User: A tryptophan sits among arginines in a helical patch of bacterial holo-[acyl-carrier-protein] synthase. That patch is my target, and my binder is an antibody Fv.

Target: MTRAVGIDVVDLDRFKTVVERWGDRLLEKILTPAEIKHCRGKAAALPSMAVRFAAKEAFIKCLNPTQYRLFTWQSVQVVNAETGKPSLKLQGPLADCLAPVRVLVSLSHSDRSAVAVVIFDSQD

Starting Fv: VH: EVQLVESGGGLVQPGGSLRLSCAASGFTVSSSWMSWVRQAPGKGLEWVSVIVKSGKIQYADSVKGRFTISRHNSKNTLYLQMNSLRAEDTAVYYCARYREKGDVWGQGTTVTVSS VL: DIVMTQSPSFLSASVGDRVTITCRASQGGILALAWYQQKPGKAPKLLIYAAMFLESGVPSRFSGSGSGTEFTLTISSLQPEDFATYYCQQLDSDYRFTFGQGTKLEIK

In silico complex, binder last:
């Protein structure tokens, strides 16, 4: 049973401007070390970082107020299978709170935008 | 150590010109976003201009067409050429570096435009 | 241009008080929001970047929040050294910056 759906769209030029202003200190706040390493290994590093930011924003939109109080930017990590398929790995108290919930994610980008959709699903 | 030292302020008549300089040490001006910010006596901060790493430039509407920001890489110096000065341009002018590991500001140079 | 309006413009408070300063934008389109502290005769000091993150060396009693057109700076337990003027600053997509008019915080 679908419990929540979140979507977020990130403008790549705007994201580039924000990253240029604040640099790595911002990236280190919003992305995990593993996400930064993964994105820097890709040809499309900036779009890859932007879609992961979008994924976390979309994830936040799925949270109720009690769950949101447990959220940190480091408690959610986009991980990729060998095929490249993304999923979300949760950490800390938020992971415990959402343990029975299946969290699904899909990511995409164009030359101008990065988009993410997150779905909370449970078996009732 | 990273430092910014502004100079070139002074007293000038309305309609006159001044060139402010910001000497940088401890980093290269072309590697950072560089900005001018001013503060009139007893008033708040007002952004004036920025030049970013790529060389893209922007100005506040209040100074556009009259002021020109530039940098001289071999001298490691940021400039603000101020033309057609008005009384409302009277302020302390700060040079600022915006960088990923911290922002740095100078101590300011005073410009007084009086008729 | 995006106009940033701070509230209040002036605040009198005692050591130990919790204080909140707000900054509201005239329109959307803000990419980055910063909070600065300025003491008389000194250059501004960055406190909060990207609306919510503490700059290195800033005490944890400072915090920032907000998004879109409304942002807040909170000092959870005011200290003697916190009496200063506070400014928000926005960056838009055209590389333009705008400061709020400032909030002067004085000791009661």
């Amino acid at each position: 049973m679908t419990r929540a759906v979140g979507i977020d769209v990130v403008d790549l030029d705007r994201f580039k401007t924000v990253v240029e202003r604040w640099g790595d200190r911002l990236l280190e706040k919003i992305l995990t070390p593993a996400e930064i390493k993964h994105c820097r290994g890709k040809a499309a590093a900036l779009p890859s970082m932007a879609v992961r930011f979008a994924a976390k924003e979309a994830f936040i939109k799925c949270l109720n107020p009690t769950q949101y109080r447990l959220f940190t930017w480091q408690s959610v990590q986009v991980v990729n299978a060998e095929t490249g398929k993304p999923s979300l790995k949760l950490q800390g108290p938020l992971a415990d709170c959402l343990a029975p919930v299946r969290v699904l994610v899909s990511l995409s980008h164009s030359d101008r935008s990065a988009v993410a959709v997150v779905i909370f699903d449970s078996q009732d | 150590e990273v430092q910014l030292v502004e100079s070139g302020g002074g007293l000038v008549q309305p309609g006159g010109s001044l060139r402010l300089s910001c000497a940088a040490s401890g980093f290269t001006v072309s590697s950072s976003w560089m900005s001018w910010v001013r503060q009139a006596p007893g008033k708040g901060l007002e952004w004036v201009s920025v030049i970013v790493k790529s060389g893209k430039i922007q100005y506040a509407d209040s100074v556009k067409g009259r002021f020109t920001i530039s940098r001289h890489n071999s001298k490691n110096t940021l400039y603000l050429q101020m033309n057609s000065l008005r009384a409302e341009d009277t302020a302390v002018y700060y040079c600022a570096r915006y960088r990923e590991k911290g922002d740095v500001w100078g101590q300011g140079t005073t410009v007084t435009v009086s008729s | 241009d995006i106009v940033m309006t701070q509230s209040p413009s002036f605040l009198s408070a005692s050591v130990g008080d919790r204080v909140t300063i707000t900054c509201r934008a005239s329109q959307g389109g803000i990419l980055a929001l910063a909070w600065y502290q300025q003491k008389p005769g000194k250059a501004p000091k960055l406190l909060i970047y990207a609306a919510m993150f503490l700059e290195s060396g800033v005490p944890s009693r400072f915090s920032g929040s907000g998004s879109g057109t409304e942002f807040t700076l909170t000092i959870s337990s005011l200290q003697p050294e916190d009496f200063a003027t506070y400014y928000c600053q926005q960056l838009d997509s055209d590389y333009r910056f705008t400061f709020g008019q400032g909030t002067k915080l004085e000791i009661k």

How do they meet?

Advisor: Structures and effects here are all computed, with no binding measurements behind them. Numbering each chain sequentially, the light chain surrounds target Trp22, while both chains meet target Arg21 and Arg25.

User: Heavy Asp103 forms salt bridges with both arginines, and light Ala32 touches target Trp22. Is the heavy D103W, light A32L variant predicted to bind more tightly than the start?

Advisor: No, far less tightly, and the start remains the parent sequence. No reliable pose emerges, so new contacts are unknown. Lost charge pairing or crowding could be responsible.

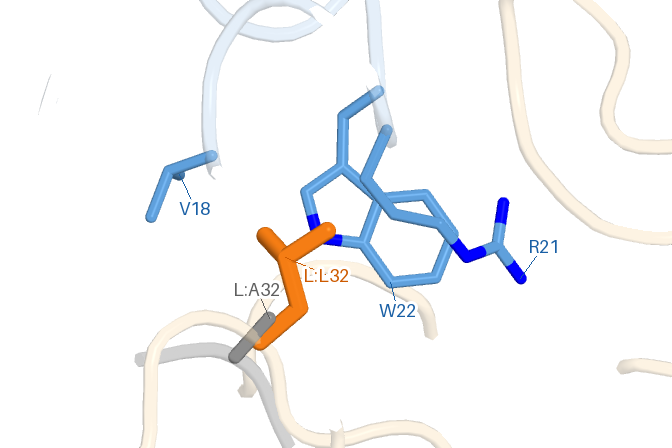
Light A32L overlaid on the earlier pose near target Val18, Arg21 and Trp22, with old side chains gray, new orange and target residues blue. Only one of the repeated predictions is pictured each time, with dashes for its possible hydrogen bonds; the text goes by what most predictions agree on, which may be fewer bonds.

User: Light Ala34 rests against target Trp22, and light Ala50 grazes Trp22 and Leu26. Would a variant with A34I and A50M beat the parent sequence?

Advisor: Most likely, yes, and both replacements carry forward. Ile34 still meets Trp22, while Met50 lies against target Val18 and Trp22. Added hydrophobic contact may outweigh light Tyr36 losing its hydrogen bond to target Arg21.

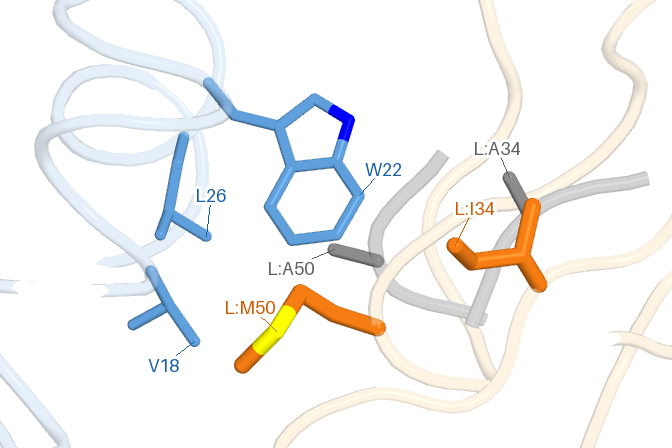
Light A50M and A34I with target Val18, Trp22 and Leu26.

User: Heavy Tyr98 touches target Arg21, and heavy Arg99 has a backbone hydrogen bond to target Arg25. Do Y98L and R99D weaken predicted binding?

Advisor: No, they strengthen it, and both are kept. The same contacts persist, leaving the gain unexplained. Swapping positive charge for negative may suit the nearby arginines, though neither replacement is tested alone.

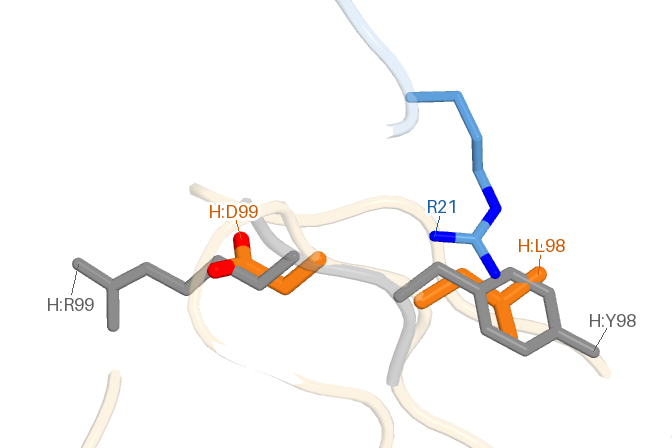
Heavy R99D and Y98L with target Arg21.

User: Light Met50 covers target Val18 and Trp22; light Phe53 covers target Leu26, Lys29, Ile30 and Trp73. Do M50L and F53Q favour binding or disfavour it?

Advisor: They strongly disfavour it in the model and are dropped. Leu50 meets Leu26 instead, and Gln53 only brushes Lys29 and Trp73. A polar amide probably replaces the ring poorly on this largely hydrophobic patch, although Leu50 may contribute.

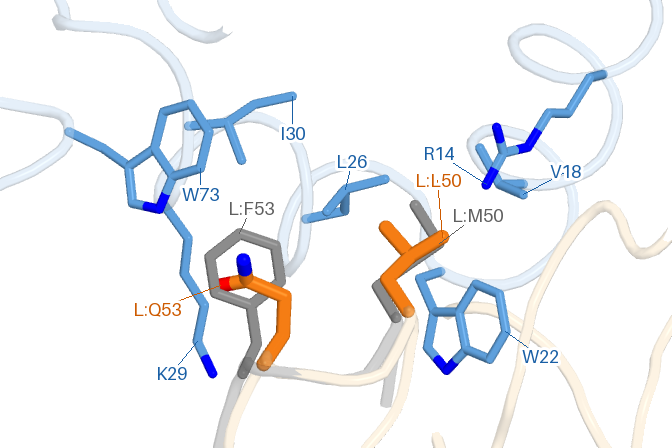
Light M50L and F53Q with target Arg14, Val18, Trp22, Leu26, Lys29, Ile30 and Trp73.

User: Light Leu54 has a backbone hydrogen bond to target Lys29, and light Glu55 a salt bridge with target Arg25. Does the L54W, E55Y variant bind more tightly?

Advisor: No, much less tightly by prediction, so the parent sequence stands. Trp54 finds no lasting contact, while Tyr55 lies against Arg25 and hydrogen-bonds to it. Two bulky rings may fit this edge of the site badly.

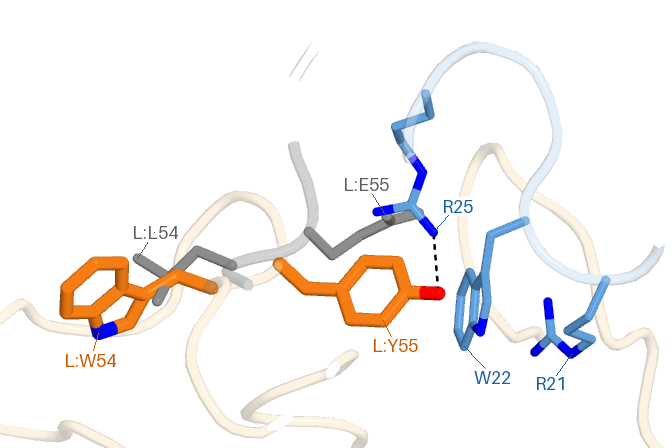
Light E55Y and L54W with target Arg21, Trp22 and Arg25.

User: Light Ile34 touches target Trp22. Would reverting it with I34A beat the parent sequence?

Advisor: Most likely, yes, and the reversion is kept. Ala34 still touches Trp22, light Tyr36 regains its hydrogen bond to target Arg21, and heavy Glu100 makes backbone-to-backbone hydrogen bonds with target Glu20 and Arg21. The smaller side chain seems to allow better seating, suggesting that Met50 drove the earlier paired gain.

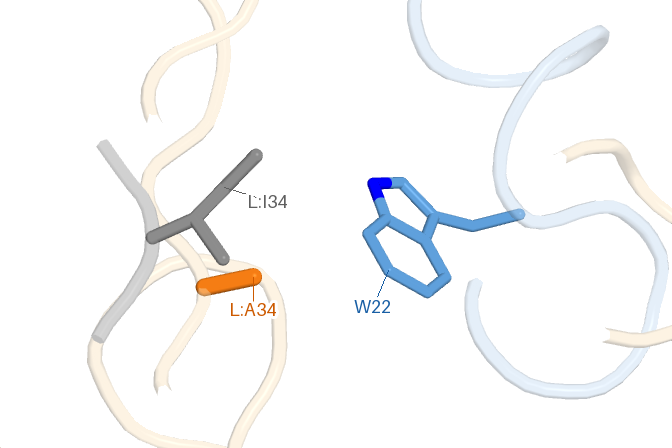
Light I34A with target Trp22.

User: Light Met50 now touches target Val18, Trp22 and Leu26, while light Asp92 has no stable contact. Do M50A and D92T weaken predicted binding?

Advisor: No, they strengthen it, and this variant becomes the parent sequence. Ala50 only grazes Trp22 and Leu26, as Thr92 does target Thr17. However, light Gly28 gains a backbone hydrogen bond to target Arg14, light Ile30 reaches target Phe53, and light Leu31 reaches target Phe15. CDR-L1 apparently settles differently, though either replacement could be the cause.

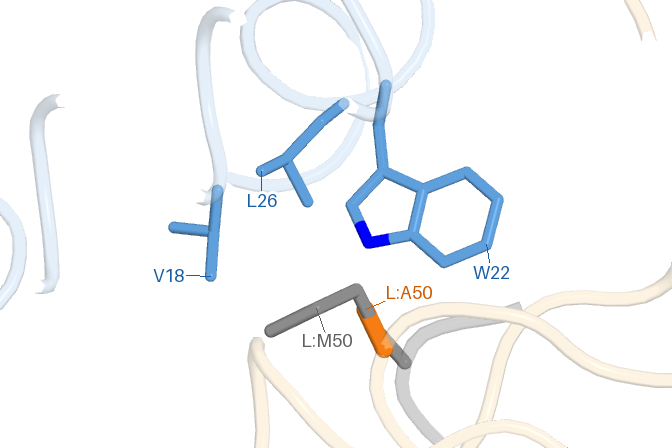
Light M50A with target Val18, Trp22 and Leu26.

User: Light Leu31 nestles among target Phe15, Val18, Leu26, Ile30 and Phe53, with a backbone hydrogen bond to Trp22. Light Tyr49 lies against target Trp22 and Arg25. Do L31Y and Y49I favour binding?

Advisor: They are predicted to disfavour it, and neither is kept. Tyr31 adds target Val10 and Arg14 but loses Leu26, Ile30 and that hydrogen bond. Ile49 retains its neighbours and adds Leu26. Tyrosine may fit the hydrophobic pocket less well, or the ring at 49 may be missed.

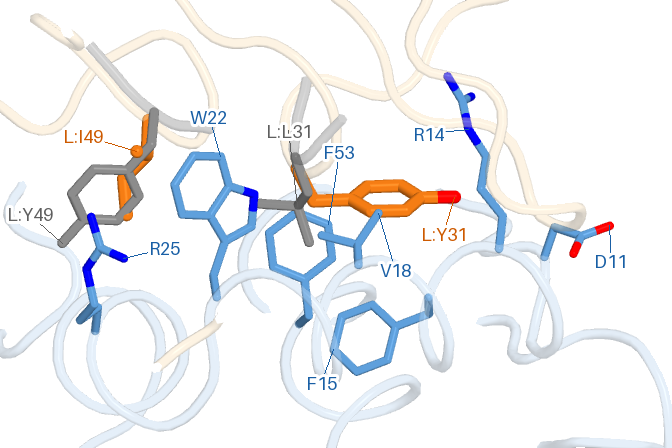
Light L31Y and Y49I with target Asp11, Arg14, Phe15, Val18, Trp22, Arg25 and Phe53.

User: Heavy Glu100 bonds backbone to backbone with target Arg21 and touches Trp22 and Gly23. Does the E100D variant bind more tightly?

Advisor: No, about as tightly in the model, so Glu100 stays. Asp100 keeps only the backbone bond, suggesting that the longer side chain adds little.

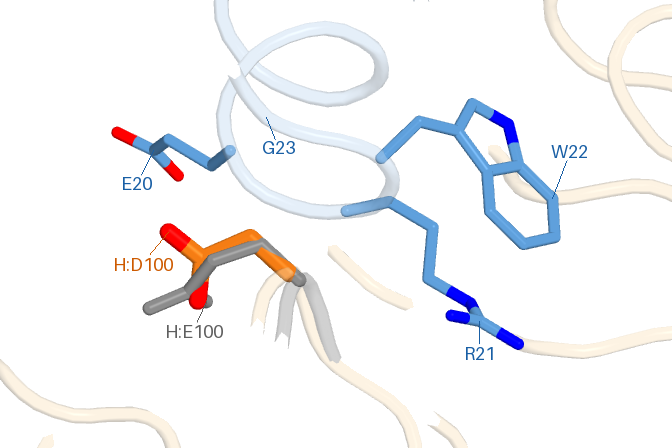
Heavy E100D with target Glu20, Arg21, Trp22 and Gly23.

User: Heavy Gly102 skims target Arg25, and light Phe53 still covers target Leu26, Lys29, Ile30 and Trp73. Would heavy G102N with light F53V beat the parent sequence?

Advisor: Probably not; it would fall short, so both are discarded. Asn102 also skims Arg25, while Val53 reaches only Lys29. Valine is hydrophobic but likely too short to span the patch, though Asn102 could share the blame.

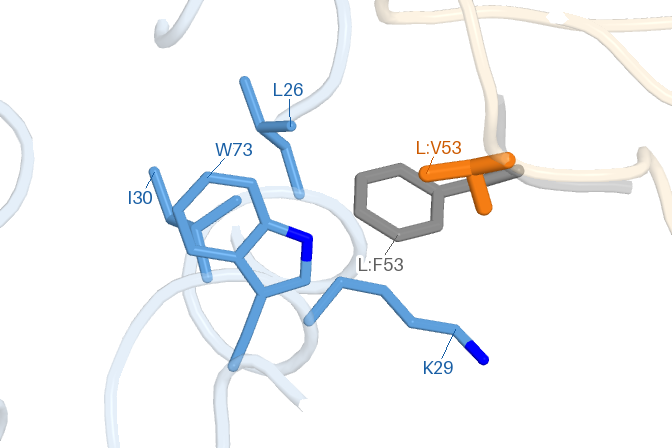
Light F53V with target Leu26, Lys29, Ile30 and Trp73.

User: Heavy Trp33 rests on target Glu20 and Arg21. Does W33Y weaken binding?

Advisor: No, predicted binding is essentially unchanged, and Trp33 stays. Tyr33 leaves Arg21 but touches and hydrogen-bonds to Glu20, perhaps an even trade.

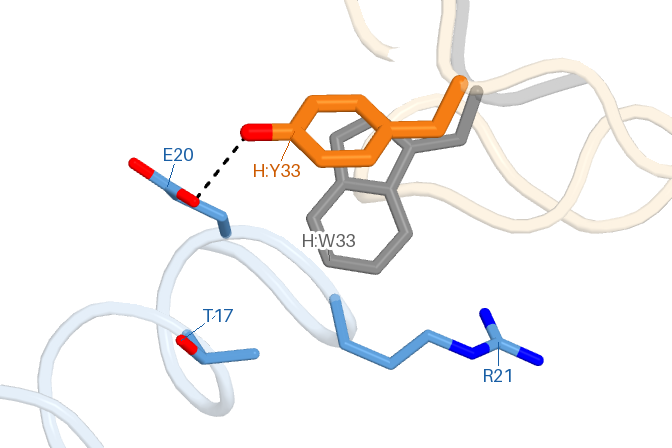
Heavy W33Y with target Thr17, Glu20 and Arg21.

User: Light Glu55 pairs with target Arg25, while light Tyr95 touches target Thr17 and hydrogen-bonds to Glu20. Do E55N and Y95S favour binding or disfavour it?

Advisor: Neither, the predictions suggest, and the parent sequence holds. Asn55 hardly reaches Arg25, and Ser95 hardly reaches Thr17. The salt bridge seems dispensable, so its loss alone is unlikely to explain the L54W, E55Y result.

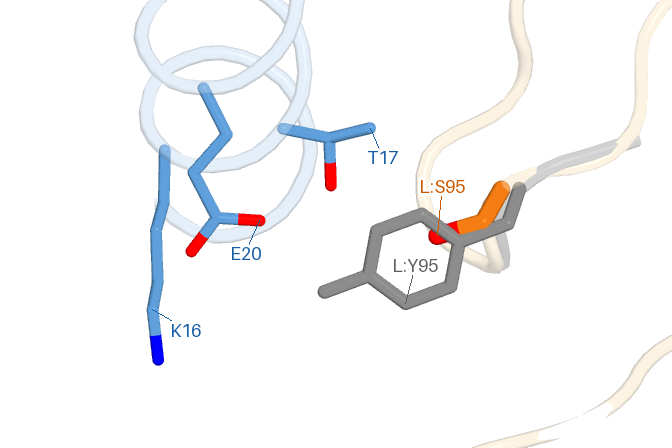
Light Y95S with target Lys16, Thr17 and Glu20.

User: Light Ser93 touches target Asp13 and Arg14, with a backbone hydrogen bond to Thr17. Does the S93G variant bind more tightly?

Advisor: No, it is expected to bind just as tightly, and Ser93 remains. Gly93 keeps the backbone bond, while light Gln90 and Leu91 gain hydrogen bonds to Arg14, possibly offsetting the lost packing.

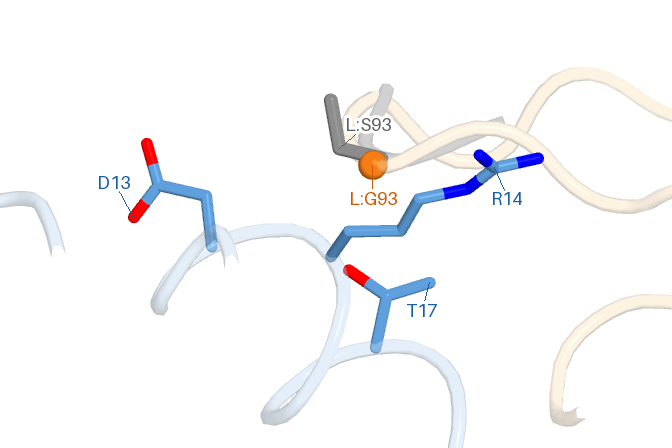
Light S93G with target Asp13, Arg14 and Thr17.

User: Heavy Leu98 now only grazes target Arg21, which light Phe97 lies against. Would heavy L98D with light F97V beat the parent sequence?

Advisor: Probably not; they'd be even, so neither is adopted. Val97 loses contact. Asp98 gains a salt bridge and a backbone hydrogen bond with Arg21, but heavy Asp103 loses its own bridge. The arginine seems simply to change partners.

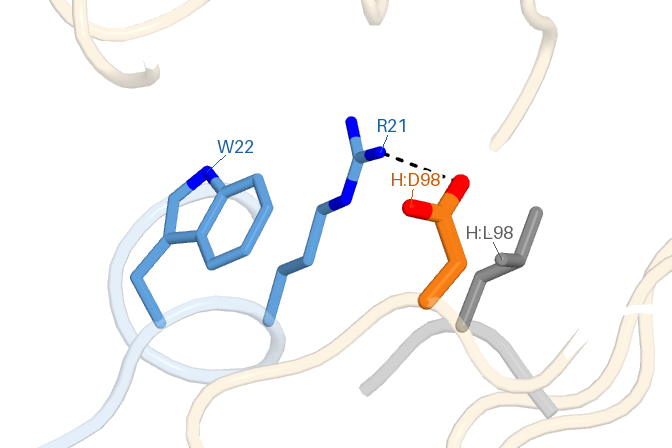
Heavy L98D with target Arg21 and Trp22.

User: Does replacing that Phe97 alone, with light F97L, weaken binding?

Advisor: No, computed binding is about the same, and Phe97 stays. Leu97 has no lasting target contact, while heavy Leu98 gains a backbone hydrogen bond to target Arg21. The ring appears optional.

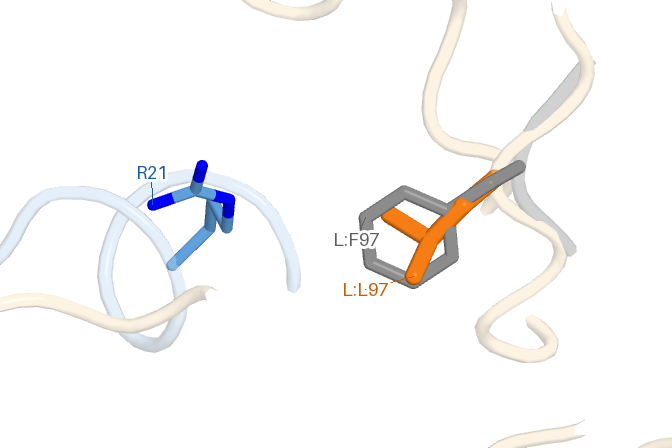
Light F97L with target Arg21.

User: Light Leu91 touches target Thr17 and Arg21. Does L91V favour binding or disfavour it?

Advisor: Neither, going by the model, so Leu91 is retained. Val91 reaches only Thr17, suggesting that this contact with Arg21 contributes little.

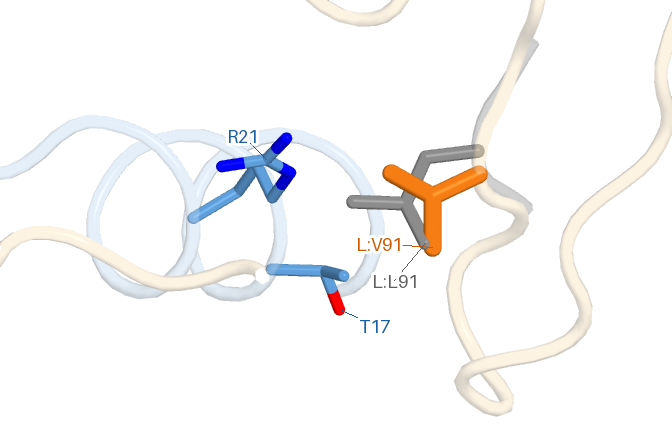
Light L91V with target Thr17 and Arg21.

User: Light Thr92 grazes target Thr17; light Tyr95 touches it and hydrogen-bonds to Glu20. Does the T92D, Y95R variant bind more tightly?

Advisor: No, about as tightly by prediction, and the parent sequence is unchanged. Asp92 still grazes Thr17. Arg95 forms a salt bridge with Glu20 but sits near target Lys16, so attraction and repulsion may cancel.

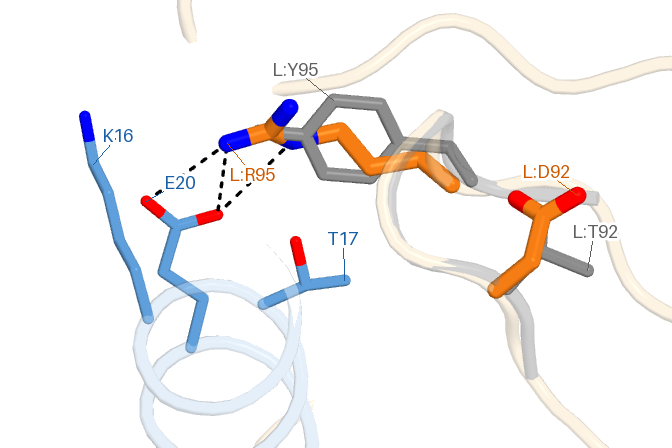
Light Y95R and T92D with target Lys16, Thr17 and Glu20.

User: Which design is best overall?

Advisor: The parent sequence reached with light M50A and D92T. It differs from the start by heavy Y98L, heavy R99D and light D92T, and is predicted to bind far better, with a confidently modelled interface.

Its sequence: VH: EVQLVESGGGLVQPGGSLRLSCAASGFTVSSSWMSWVRQAPGKGLEWVSVIVKSGKIQYADSVKGRFTISRHNSKNTLYLQMNSLRAEDTAVYYCARLDEKGDVWGQGTTVTVSS VL: DIVMTQSPSFLSASVGDRVTITCRASQGGILALAWYQQKPGKAPKLLIYAAMFLESGVPSRFSGSGSGTEFTLTISSLQPEDFATYYCQQLTSDYRFTFGQGTKLEIK

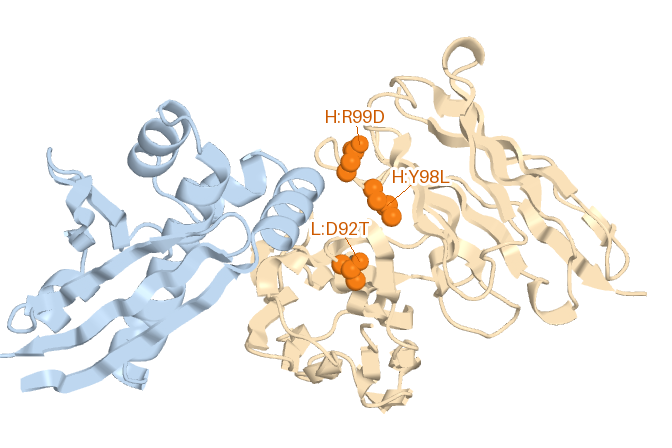
The whole final complex, target pale blue and binder pale orange, with side chains that differ from the start as orange spheres.

User: What does this target want from a binder?

Advisor: The predictions favour well-fitted hydrophobic contact: leucine at light 31 among target Phe15, Val18 and Phe53, a broad aromatic at light 53 across target Leu26, Lys29, Ile30 and Trp73, and small Ala34 with Tyr49 on the light chain beside target Trp22. Around target Arg21 they favour an acidic heavy CDR3, with backbone hydrogen bonds from positions 99 and 100 and a salt bridge from Asp103. Heavy 33 and light 91, 93, 95 and 97 tolerate the replacements tried.

They argue against added bulk at light 34. More tentatively, since these replacements come in pairs, they discourage larger residues at light 31, 32 and 54, rings at light 55 or heavy 103, and small or polar residues at light 53.